# Reading a Minibinder Interface on a Bacterial Glycosyltransferase

## The target and its site

The target was a family 2 glycosyl transferase from Alphaproteobacteria, possibly a single domain of the full protein. Enzymes of this class move sugars from activated donors onto acceptor molecules.

Target sequence: MQGTMDYPNLTSFIKSEGCSLAKGPIALLFIEDDVEVETTLDHHLNLGFKQIIVLAKSLPDVDEDTLTQVTTVDVDTFADDRVERTVNTLMPHMAGAWVYVGFNAEYLFFPFSSSRSVAELLAFHTEERRGSMLTYVGDLYACDLNADPTGVNVDDAYLDRAGYYALARLDQPTHQPLERQLNFYGGLKWRYDEFVPYERRRIDRMALFLAKQDLVMQEQFLFSDPEYNTYSCPWHNNITAAVASFRTAKALKRNPTSSKQIGDFRWFNSVRFSWTDQQYLDLGLIEPRQRF

The binder was an 88-residue helical minibinder. Starting sequence, the first parent sequence: MEELFERAIRAYAEGDERAFYAYALRFLRELARAKGMEVNDVGNFFFDAIEELFERFGREKAAEELRRYIYDAEALREAVERWRERYA

The predicted pose of the binder on its target:
């Protein structure tokens, strides 16, 4: 089972492919467990990422046709700083490329007016001088937790359509609000917050960003450049993408205390998930670009 | 707490779903914490109740009924428990 990764570490990957990364868009997919790895890869291949880099300590069985379309790199995905460390190690090599960062059992959704690729949508952000795209996490969960005790079922999933609220993000030294920087809260992390540490309750994520030489990713998907951390661009209407994610439901069902107390994730704000960006548009959870 | 509630009611009555959820989620978190209750239980009850009360009685009466839960923890607990029994 070991030894099927294309590269044994980031250093060897960079030596072999580092010069080719600048073209993007690149998806960096962190694999934390064996849940829905293949559907995650298939989804993001269908979005048209130029390169998908899978960061994992090990992989479950994945179809060979899928594996030939991605690059796999051995990375310790159990370390708390695995995302920041990996992204920052790769950042100078990705400069000029748009990058998506996500996890297994998470699925990126964009509004499309046609069957356009992720690269085509991101080109408008580059022309509008936008270097990041706000996403927020929409929670998915299985319909029947007796049949699917892990909380995950891609064929019978519900979307938690709960709205969100926002609080100003504060500058640490001055305790004043940072310009256009908000922490967003909602979904399962709001509903079951007694099981979620406060610092992990945000549902906002700058999951899409234009890499540049000196950019540094900080904790929790924030960046050293403050403009990357804003929820809007001052020149035009926002475009919002969503990450449909089983991660929170999966985690709540793995913890014995929360698993015992949660017999059903469904509530009045649950809707059957259609696996379409149109559903997000119809529910008002993402907004299309108005100018183009 | 009271201002968040009134803004949520207004947003609901005006059909502004995004604003409704933004105010309601903040209100419900404050309410649940103040009364020592689980936010998921209070939220489930509130979102179902506001729909029913508005349909049956209109804005003024619905708002009056819901507003009392700000001040009456026992009434809120009883209402949440009756709601659970309907969906058990």
């Amino acid at each position: 089972m070991q030894g099927t990764m294309d590269y044994p570490n980031l250093t060897s990957f960079i030596k072999s492919e580092g010069c080719s990364l600048a073209k993007g868009p690149i998806a960096l997919l962190f694999i934390e467990d064996d849940v829905e790895v293949e559907t995650t890869l298939d989804h993001h291949l269908n979005l048209g990422f130029k390169q998908i880099i899978v960061l994992a300590k090990s992989l479950p069985d994945v179809d060979e046709d899928t594996l030939t379309q991605v690059t796999t790199v051995d990375v310790d995905t159990f370390a708390d700083d695995r995302v920041e460390r990996t992204v920052n190690t790769l950042m100078p090599h990705m400069a000029g490329a748009w990058v998506y960062v996500g996890f297994n059992a998470e699925y990126l959704f964009f509004p499309f007016s046609s069957s356009r690729s992720v690269a085509e949508l991101l080109a408008f952000h580059t022309e509008e001088r936008r270097g990041s795209m706000l996403t927020y996490v929409g929670d998915l969960y299985a319909c029947d937790l007796n049949a699917d005790p892990t909380g995950v079922n891609v064929d019978d999933a519900y979307l938690d359509r709960a709205g969100y609220y926002a609080l100003a993000r504060l500058d640490q030294p001055t305790h004043q609000p940072l310009e256009r920087q908000l922490n967003f809260y909602g979904g399962l992390k709001w509903r079951y917050d007694e099981f979620v540490p406060y610092e992990r309750r945000r549902i906002d994520r700058m999951a899409l960003f234009l890499a540049k030489q000196d950019l540094v990713m900080q904790e929790q998907f924030l960046f050293s450049d403050p403009e990357y951390n804003t929820y809007s661009c001052p020149w035009h209407n926002n475009i919002t993408a969503a990450v449909a994610s089983f991660r929170t439901a999966k985690a709540l069902k793995r913890n014995p205390t929360s698993s015992k107390q949660i017999g059903d994730f469904r509530w009045f704000n649950s809707v059957r998930f259609s696996w379409t960006d149109q559903q997000y548009l119809d529910l008002g959870l993402i907004e299309p670009r108005q100018r183009f | 707490m009271e201002e968040l509630f009134e803004r949520a009611i207004r947003a609901y009555a005006e059909g502004d779903e995004r604003a409704f959820y933004a105010y309601a989620l903040r209100f419900l978190r404050e309410l649940a914490r103040a009364k020592g209750m689980e936010v998921n239980d209070v939220g489930n009850f509130f979102f179902d109740a506001i729909e029913e009360l508005f349909e049956r009685f209109g804005r003024e009466k619905a708002a009056e009924e819901l507003r009392r839960y700000i001040y009456d923890a026992e009434a809120l607990r009883e209402a949440v428990e009756r709601w659970r029994e309907r969906y058990a």

All structures and outcomes here were computed, not measured: a structure prediction model scored each interface, and the calls on binding came from those scores.

The site mixed aromatic surface with charge. The target offered Tyr164, Tyr165, Trp190, Trp267 and Phe268, with Arg161, Arg191 and Asp193 among them. The binder met it with helices 2 and 3. Leu25 and Leu28 on helix 2 lay against Trp190, while Arg29 and Arg33 paired with Asp193. On helix 3, Asn40 met Arg191, and Asn44 and Phe47 reached Trp267.

## Around Trp190 and its neighbors

The first design carried Leu25Tyr/Asn40Gln. Leu25 had touched the target's Tyr164, Tyr165 and Trp190, and its backbone hydrogen-bonded to Trp190. Asn40 had hydrogen-bonded to Arg191 and lain against Tyr192. With Leu25Tyr/Asn40Gln, the predicted affinity of the binder for the target fell sharply, so the parent sequence stayed. The model could not place either new side chain with confidence. Both were larger than the originals, which may have made them harder to fit.

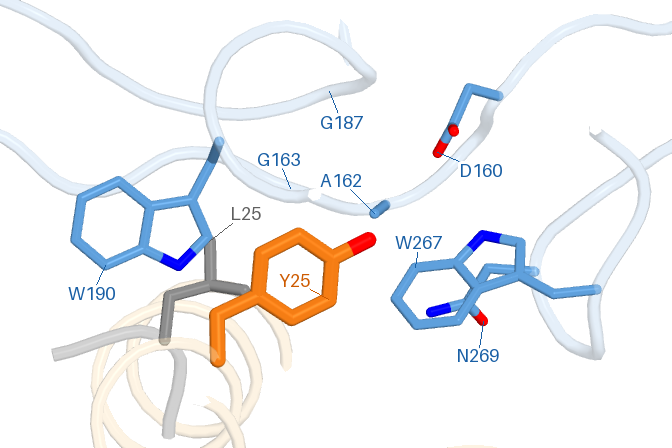
Close-up of Leu25Tyr, with the old side chain in gray, the new one in orange and target residues including Gly163, Trp190 and Trp267 in blue. In every panel, a dashed line is a polar contact in that particular model; the discussion ignores those that don't recur across predictions.

We next looked at Leu25Asp/Leu28Trp. Leu28, one turn along from Leu25, had rested on the target's Trp190. The predicted call: binding strongly reduced, parent sequence kept. Neither new residue had a dependable position. Asp25 would have put a negative charge among aromatic rings, a plausible cost.

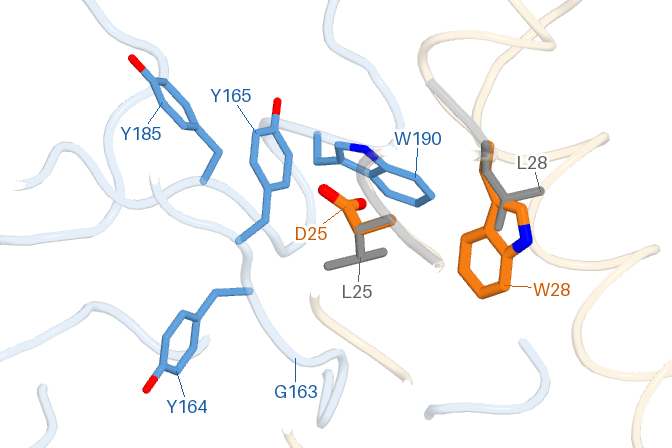
Leu25Asp/Leu28Trp laid onto the earlier design's pose, with target residues Tyr164, Tyr165 and Trp190.

Then Arg26Glu/Asn44Ser was examined. Arg26 had lain along the target's Tyr165, and Asn44 on helix 3 had packed against Trp267. Predicted binding was greatly diminished by the pair, and the parent sequence carried on. The new contacts could not be read reliably. Ser44 was smaller than Asn and probably offered Trp267 less to lean on.

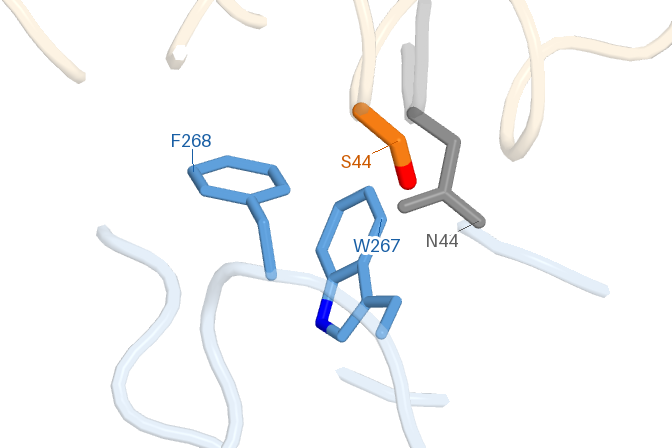
Close-up of Asn44Ser beside target residues Trp267 and Phe268.

## From Tyr165 across to Phe268

The next design made four changes, Ala22Ser/Asp48Trp/Arg68Glu/Glu81Arg. Ala22 had only grazed the target's Tyr164 and Tyr165, and the other three had no lasting target contact. With these changes, the predicted affinity rose by a large margin, and all four entered the parent sequence. Trp48 now packed against Phe268, and the unchanged Phe47 also reached Asn269. Ser22 touched no more than Ala22 had, and positions 68 and 81 stayed clear of the target. An added aromatic contact may have helped, but the four changes were not separated.

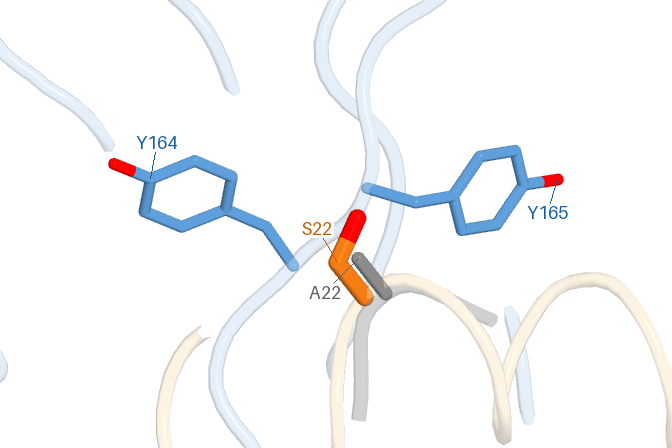
Close-up of Ala22Ser near target residues Tyr164 and Tyr165.

We looked at Lys35Arg/Glu38Asp next. Lys35, late in helix 2, had no steady partner, while Glu38, in the following loop, sat near the target's Glu194, like charge beside like. The predicted call: binding enhanced, plainly though not dramatically, and both changes were carried forward. Asp38 no longer crowded Glu194, which may have eased some repulsion. Arg35 still touched nothing steadily, but Arg29 now packed on Trp190 and Arg33 paired with Asp193.

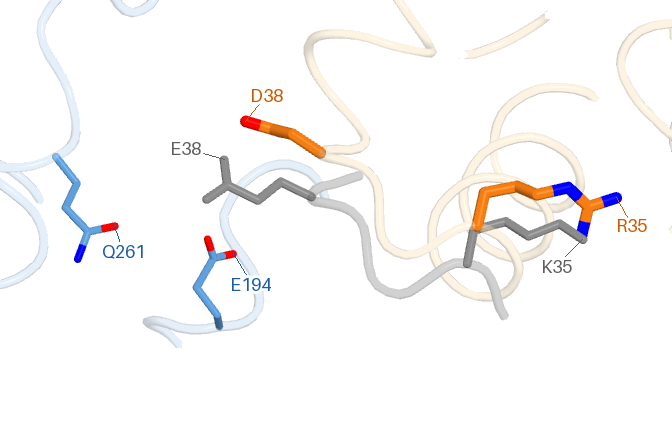
Close-up of Lys35Arg/Glu38Asp, with target residues Glu194 and Gln261.

Ser22Asp/Phe47Leu was examined against that new parent sequence. Ser22 now packed on the target's Tyr165, and Phe47 spanned Trp267, Phe268 and Asn269. Predicted binding was heavily diminished, and the parent sequence was unchanged. Asp22 kept its contact with Tyr165. Leu47 kept Trp267 and Phe268 but lost Asn269, and Arg29 came away from Trp190. Leu has no aromatic ring, which may have weakened the contact with Phe268.

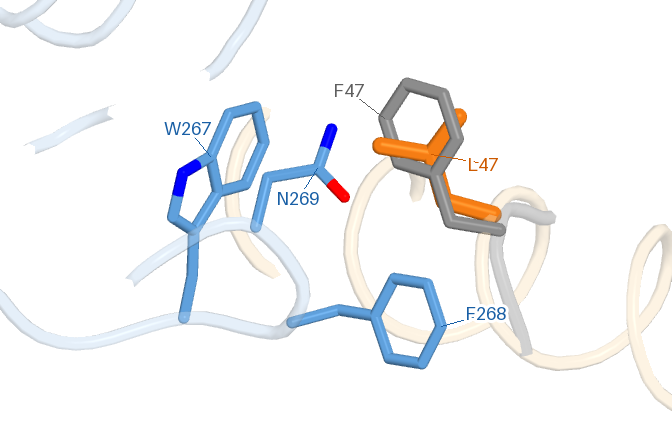
Close-up of Phe47Leu, with target residues Trp267, Phe268 and Asn269.

## The Ala162 edge and helix 3

The next design, Tyr21Arg/Leu28Gly, worked on helix 2. Tyr21 had packed on the target's Ala162 and Asn269, with a hydrogen bond to Asn269, while Leu28 made light contact with Trp190. With both changes, predicted affinity dropped steeply, and the parent sequence held. The model settled on no clear placement for either. Gly28 had no side chain to offer Trp190, one possible reason.

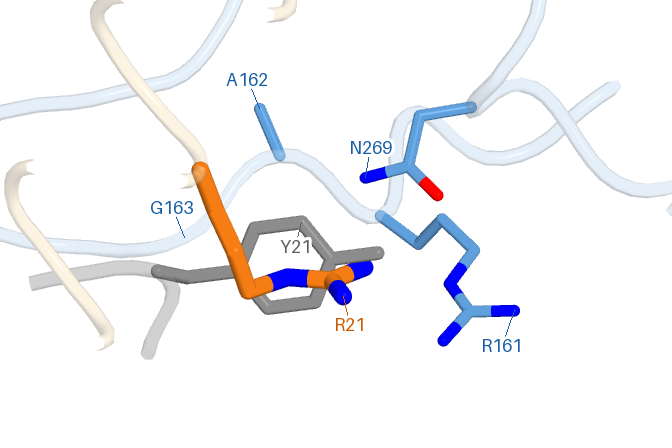
Close-up of Tyr21Arg, with target residues Arg161, Ala162 and Asn269.

We looked at Asn40Asp/Glu51Phe on helix 3. Asn40 had hydrogen-bonded to Arg191, through both its side chain and its backbone, and touched Tyr192. Glu51 had skimmed Phe268. The predicted call: a large reduction in binding, with no change to the parent sequence. The new contacts were too uncertain to interpret. Asp opposite Arg191 looked reasonable on charge alone, so the cause stayed open.

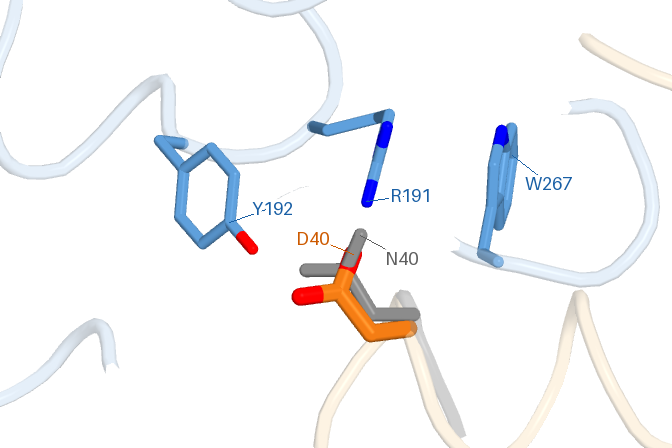
Asn40Asp laid onto the earlier design's pose, with target residues Arg191, Tyr192 and Trp267.

Tyr21Phe/Leu25Lys/Val39Ala/Asn40Thr was examined next. Besides the roles already described for 21, 25 and 40, Val39 had packed on the target's Trp190 and Arg191. Predicted binding was strongly diminished by the set, and the parent sequence remained. None of the four could be placed securely. Lys25 would have brought charge to a greasy, aromatic patch, a likely contributor.

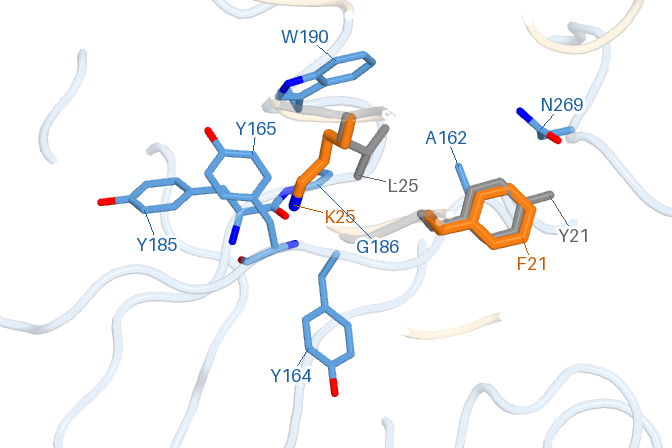
Leu25Lys/Tyr21Phe laid onto the earlier design's pose, with target residues Ala162, Tyr164, Tyr165 and Trp190.

The following design combined Leu25Pro/Asn44Ser/Phe47Met/Glu51Leu. Leu25 had its aromatic trio, Asn44 packed on Trp267 and hydrogen-bonded to the backbone of Phe268, Phe47 covered Trp267 through Asn269, and Glu51 brushed Phe268. With these changes, predicted affinity fell a long way, and the parent sequence was retained. No trustworthy arrangement emerged. Proline tends to disrupt a helix, and position 25 lay within helix 2.

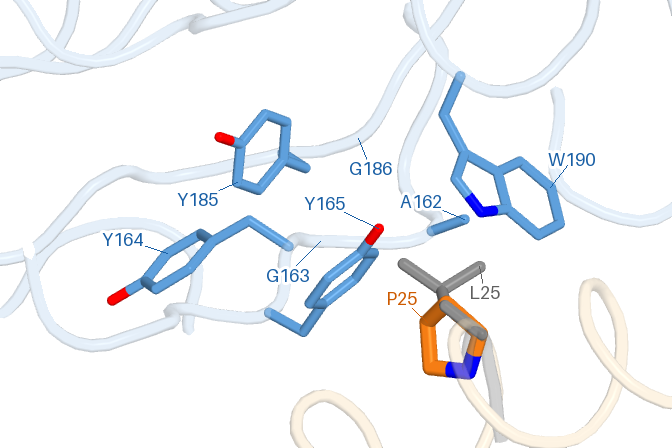
Leu25Pro laid onto the earlier design's pose, with target residues Tyr164, Tyr165 and Trp190.

## The Trp267 and Phe268 loop, and back to helix 2

We looked at Phe47Gln/Trp48Met. Phe47 had covered the target's Trp267, Phe268 and Asn269, and Trp48 had packed on Phe268. The predicted call: binding much reduced, parent sequence kept. Gln47 held Phe268 and gained a hydrogen bond to Asn269 but lost Trp267, while Met48 still touched Phe268. Trading an aromatic ring for a polar chain at 47 may have cost more than the hydrogen bond returned.

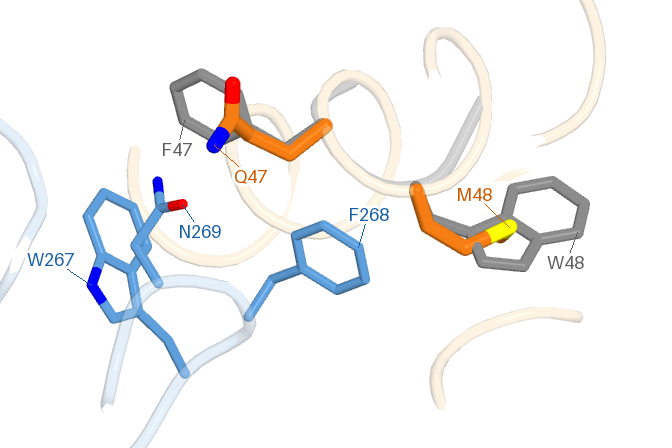
Close-up of Phe47Gln/Trp48Met, with target residues Trp267, Phe268 and Asn269.

Arg26Tyr/Arg29Lys/Val39Ala/Glu51Val was examined next. Arg26 had packed on the target's Tyr165, and Arg29 had packed on Trp190, hydrogen-bonded to its backbone and formed a salt bridge with Asp193. Val39 had lain on Trp190 and Arg191, and Glu51 had barely met Phe268. Predicted binding was greatly diminished, and the parent sequence stood. The replacements had no reliable positions. Ala39 was smaller than Val, which may have thinned the cover over Trp190.

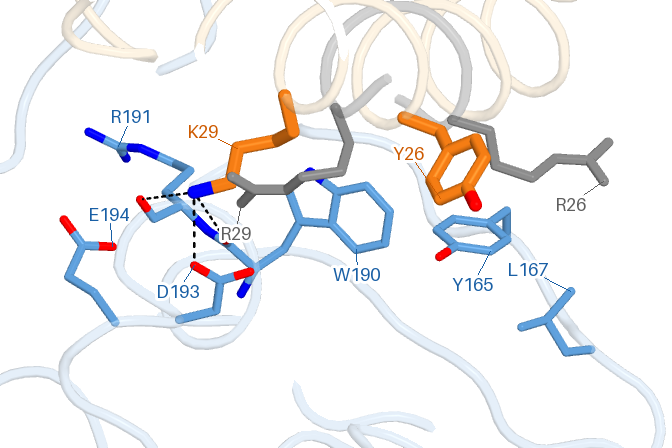
Close-up of Arg26Tyr/Arg29Lys, with target residues Tyr165, Trp190, Arg191 and Asp193.

The next design was Arg18Asn/Leu25Tyr. Arg18 had made only passing contact with the target's Tyr164 and Glu287, and Leu25 had its usual three partners. With this pair, predicted affinity again fell sharply, and the parent sequence was kept. Tyr25 was placed this time, touching Ala162, Gly163, Tyr164, Trp190 and Trp267, with its backbone hydrogen-bonded to Trp190. Asn18 lightly met Tyr164 and Gly284. So many contacts did not explain the loss.

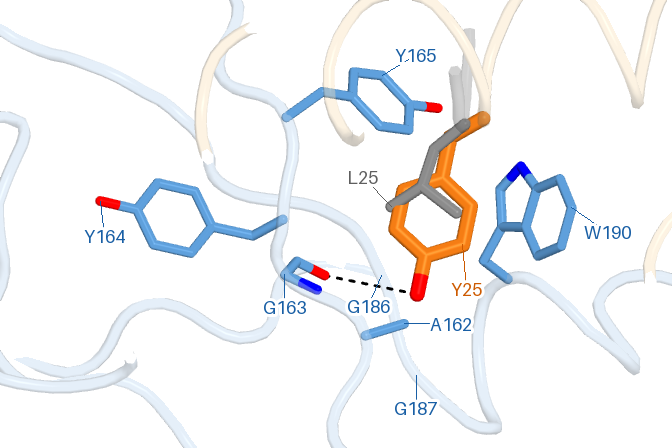
Close-up of Leu25Tyr, with target residues Ala162, Gly163, Tyr164 and Trp190.

We looked at Phe47Met/Trp48Tyr, two neighbors that had both faced the target's Phe268, with Phe47 also on Trp267 and Asn269. The predicted call: a large reduction in binding, and no change to the parent sequence. Met47 kept only Phe268, and Tyr48 had no steady contact. Losing the ring at 47 may have mattered, as Met is not aromatic.

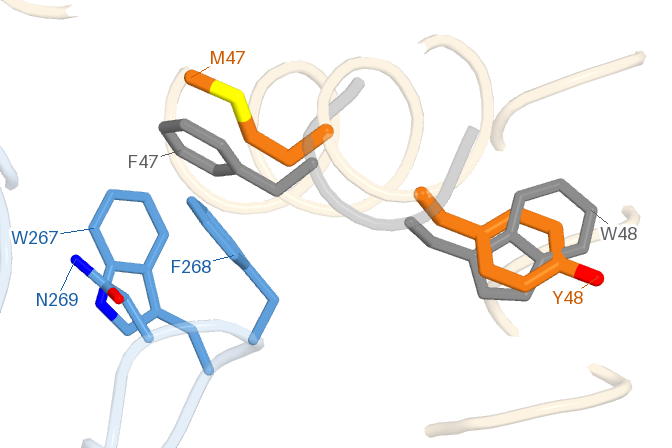
Close-up of Phe47Met/Trp48Tyr, with target residues Trp267, Phe268 and Asn269.

## Tyr165 and the Ala162 edge

Leu25Lys/Arg26Ile was examined next, two adjacent changes on helix 2. Leu25 had sat among the target's Tyr164, Tyr165 and Trp190, and Arg26 on Tyr165. Predicted binding was strongly diminished, and the parent sequence continued. Neither side chain was modelled with confidence. A charged Lys25 probably suited the aromatic patch poorly.

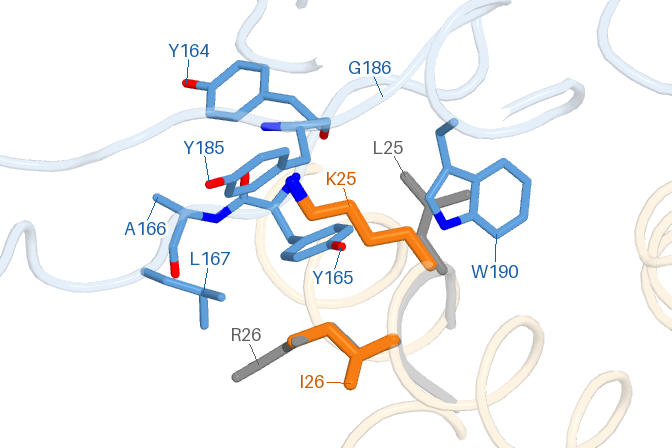
Leu25Lys/Arg26Ile laid onto the earlier design's pose, with target residues Tyr164, Tyr165 and Trp190.

The next design was Tyr21His/Trp48Asp. Tyr21 had touched the target's Ala162 and Asn269, and Trp48 had packed on Phe268. With both changes, predicted affinity stayed about where it was, and the parent sequence was left alone. His21 kept Ala162 but lost Asn269, while Asp48 still touched Phe268. Those surviving contacts may be why little changed.

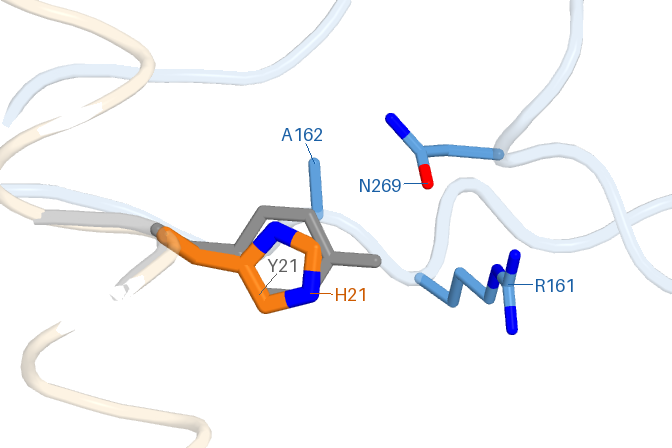
Close-up of Tyr21His, with target residues Arg161, Ala162 and Asn269.

We looked at Glu17Asp/Tyr21Arg. Glu17 had formed a salt bridge with the target's Arg161, and Tyr21 had packed on Ala162 and Asn269 and hydrogen-bonded to Asn269. The predicted call: binding enhanced, by a clear but not large step, and both changes joined the parent sequence. Arg21 hydrogen-bonded to the backbone of Arg161 and Ala162 and to Asn269, and still packed on Ala162. Those added hydrogen bonds may have outweighed its like charge near Arg161 and the lost salt bridge, since Asp17 only grazed Leu283. Elsewhere, Glu51 now packed on Phe268, and Phe47 let go of Trp267.

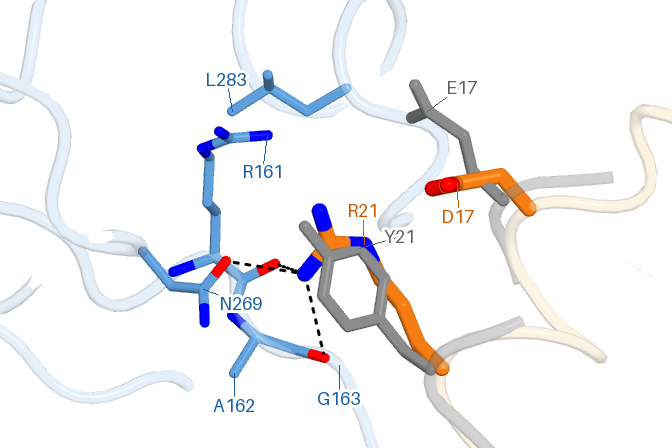
Close-up of Glu17Asp/Tyr21Arg, with target residues Arg161, Ala162, Asn269 and Leu283.

That parent sequence was the overall best, predicted to bind far better than the start. It carried Glu17Asp, Tyr21Arg, Ala22Ser, Lys35Arg, Glu38Asp, Asp48Trp, Arg68Glu and Glu81Arg.

Final sequence: MEELFERAIRAYAEGDDRAFRSYALRFLRELARARGMDVNDVGNFFFWAIEELFERFGREKAAEELREYIYDAEALREAVRRWRERYA

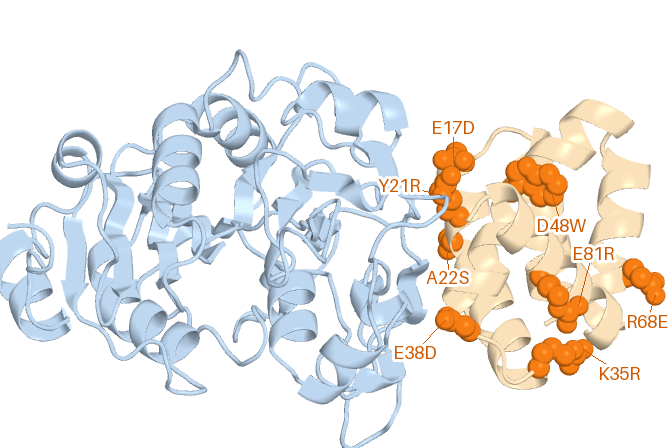
The whole final complex, with the target in pale blue, the binder in pale orange and the side chains that differ from the start as orange spheres.

## What this site wants from a binder

The predictions favored a compact, nonpolar side chain at position 25, against Tyr164, Tyr165 and Trp190. Tyr, Asp, Lys and Pro there all appeared in designs that lost heavily, though always with companions. Leu28 and Val39 supported the same patch, and the changes tried there fared no better, with the same caveat.

Position 47 appeared to want an aromatic ring against Phe268 and Asn269: Leu, Met and Gln all came with large predicted losses. Position 48 was less clear. Trp arrived with a large gain, yet Asp alongside His21 cost almost nothing.

Polar and charged positions looked just as particular. Asn suited 40, facing Arg191 and Tyr192, and 44, beside Trp267. Arg suited 26, along Tyr165, and 29, where it met both Trp190 and Asp193. Replacements at all four came only in losing combinations, so their separate costs remain unknown.

Position 21 was more forgiving, and Arg looked promising there with Asp17. Because Tyr21Arg had also appeared in the losing design with Leu28Gly, Leu28 deserves some of the caution. The predictions therefore favored keeping the nonpolar and aromatic core, avoiding charge or proline at 25, keeping acids from crowding Glu194, and seeking gains at the edges.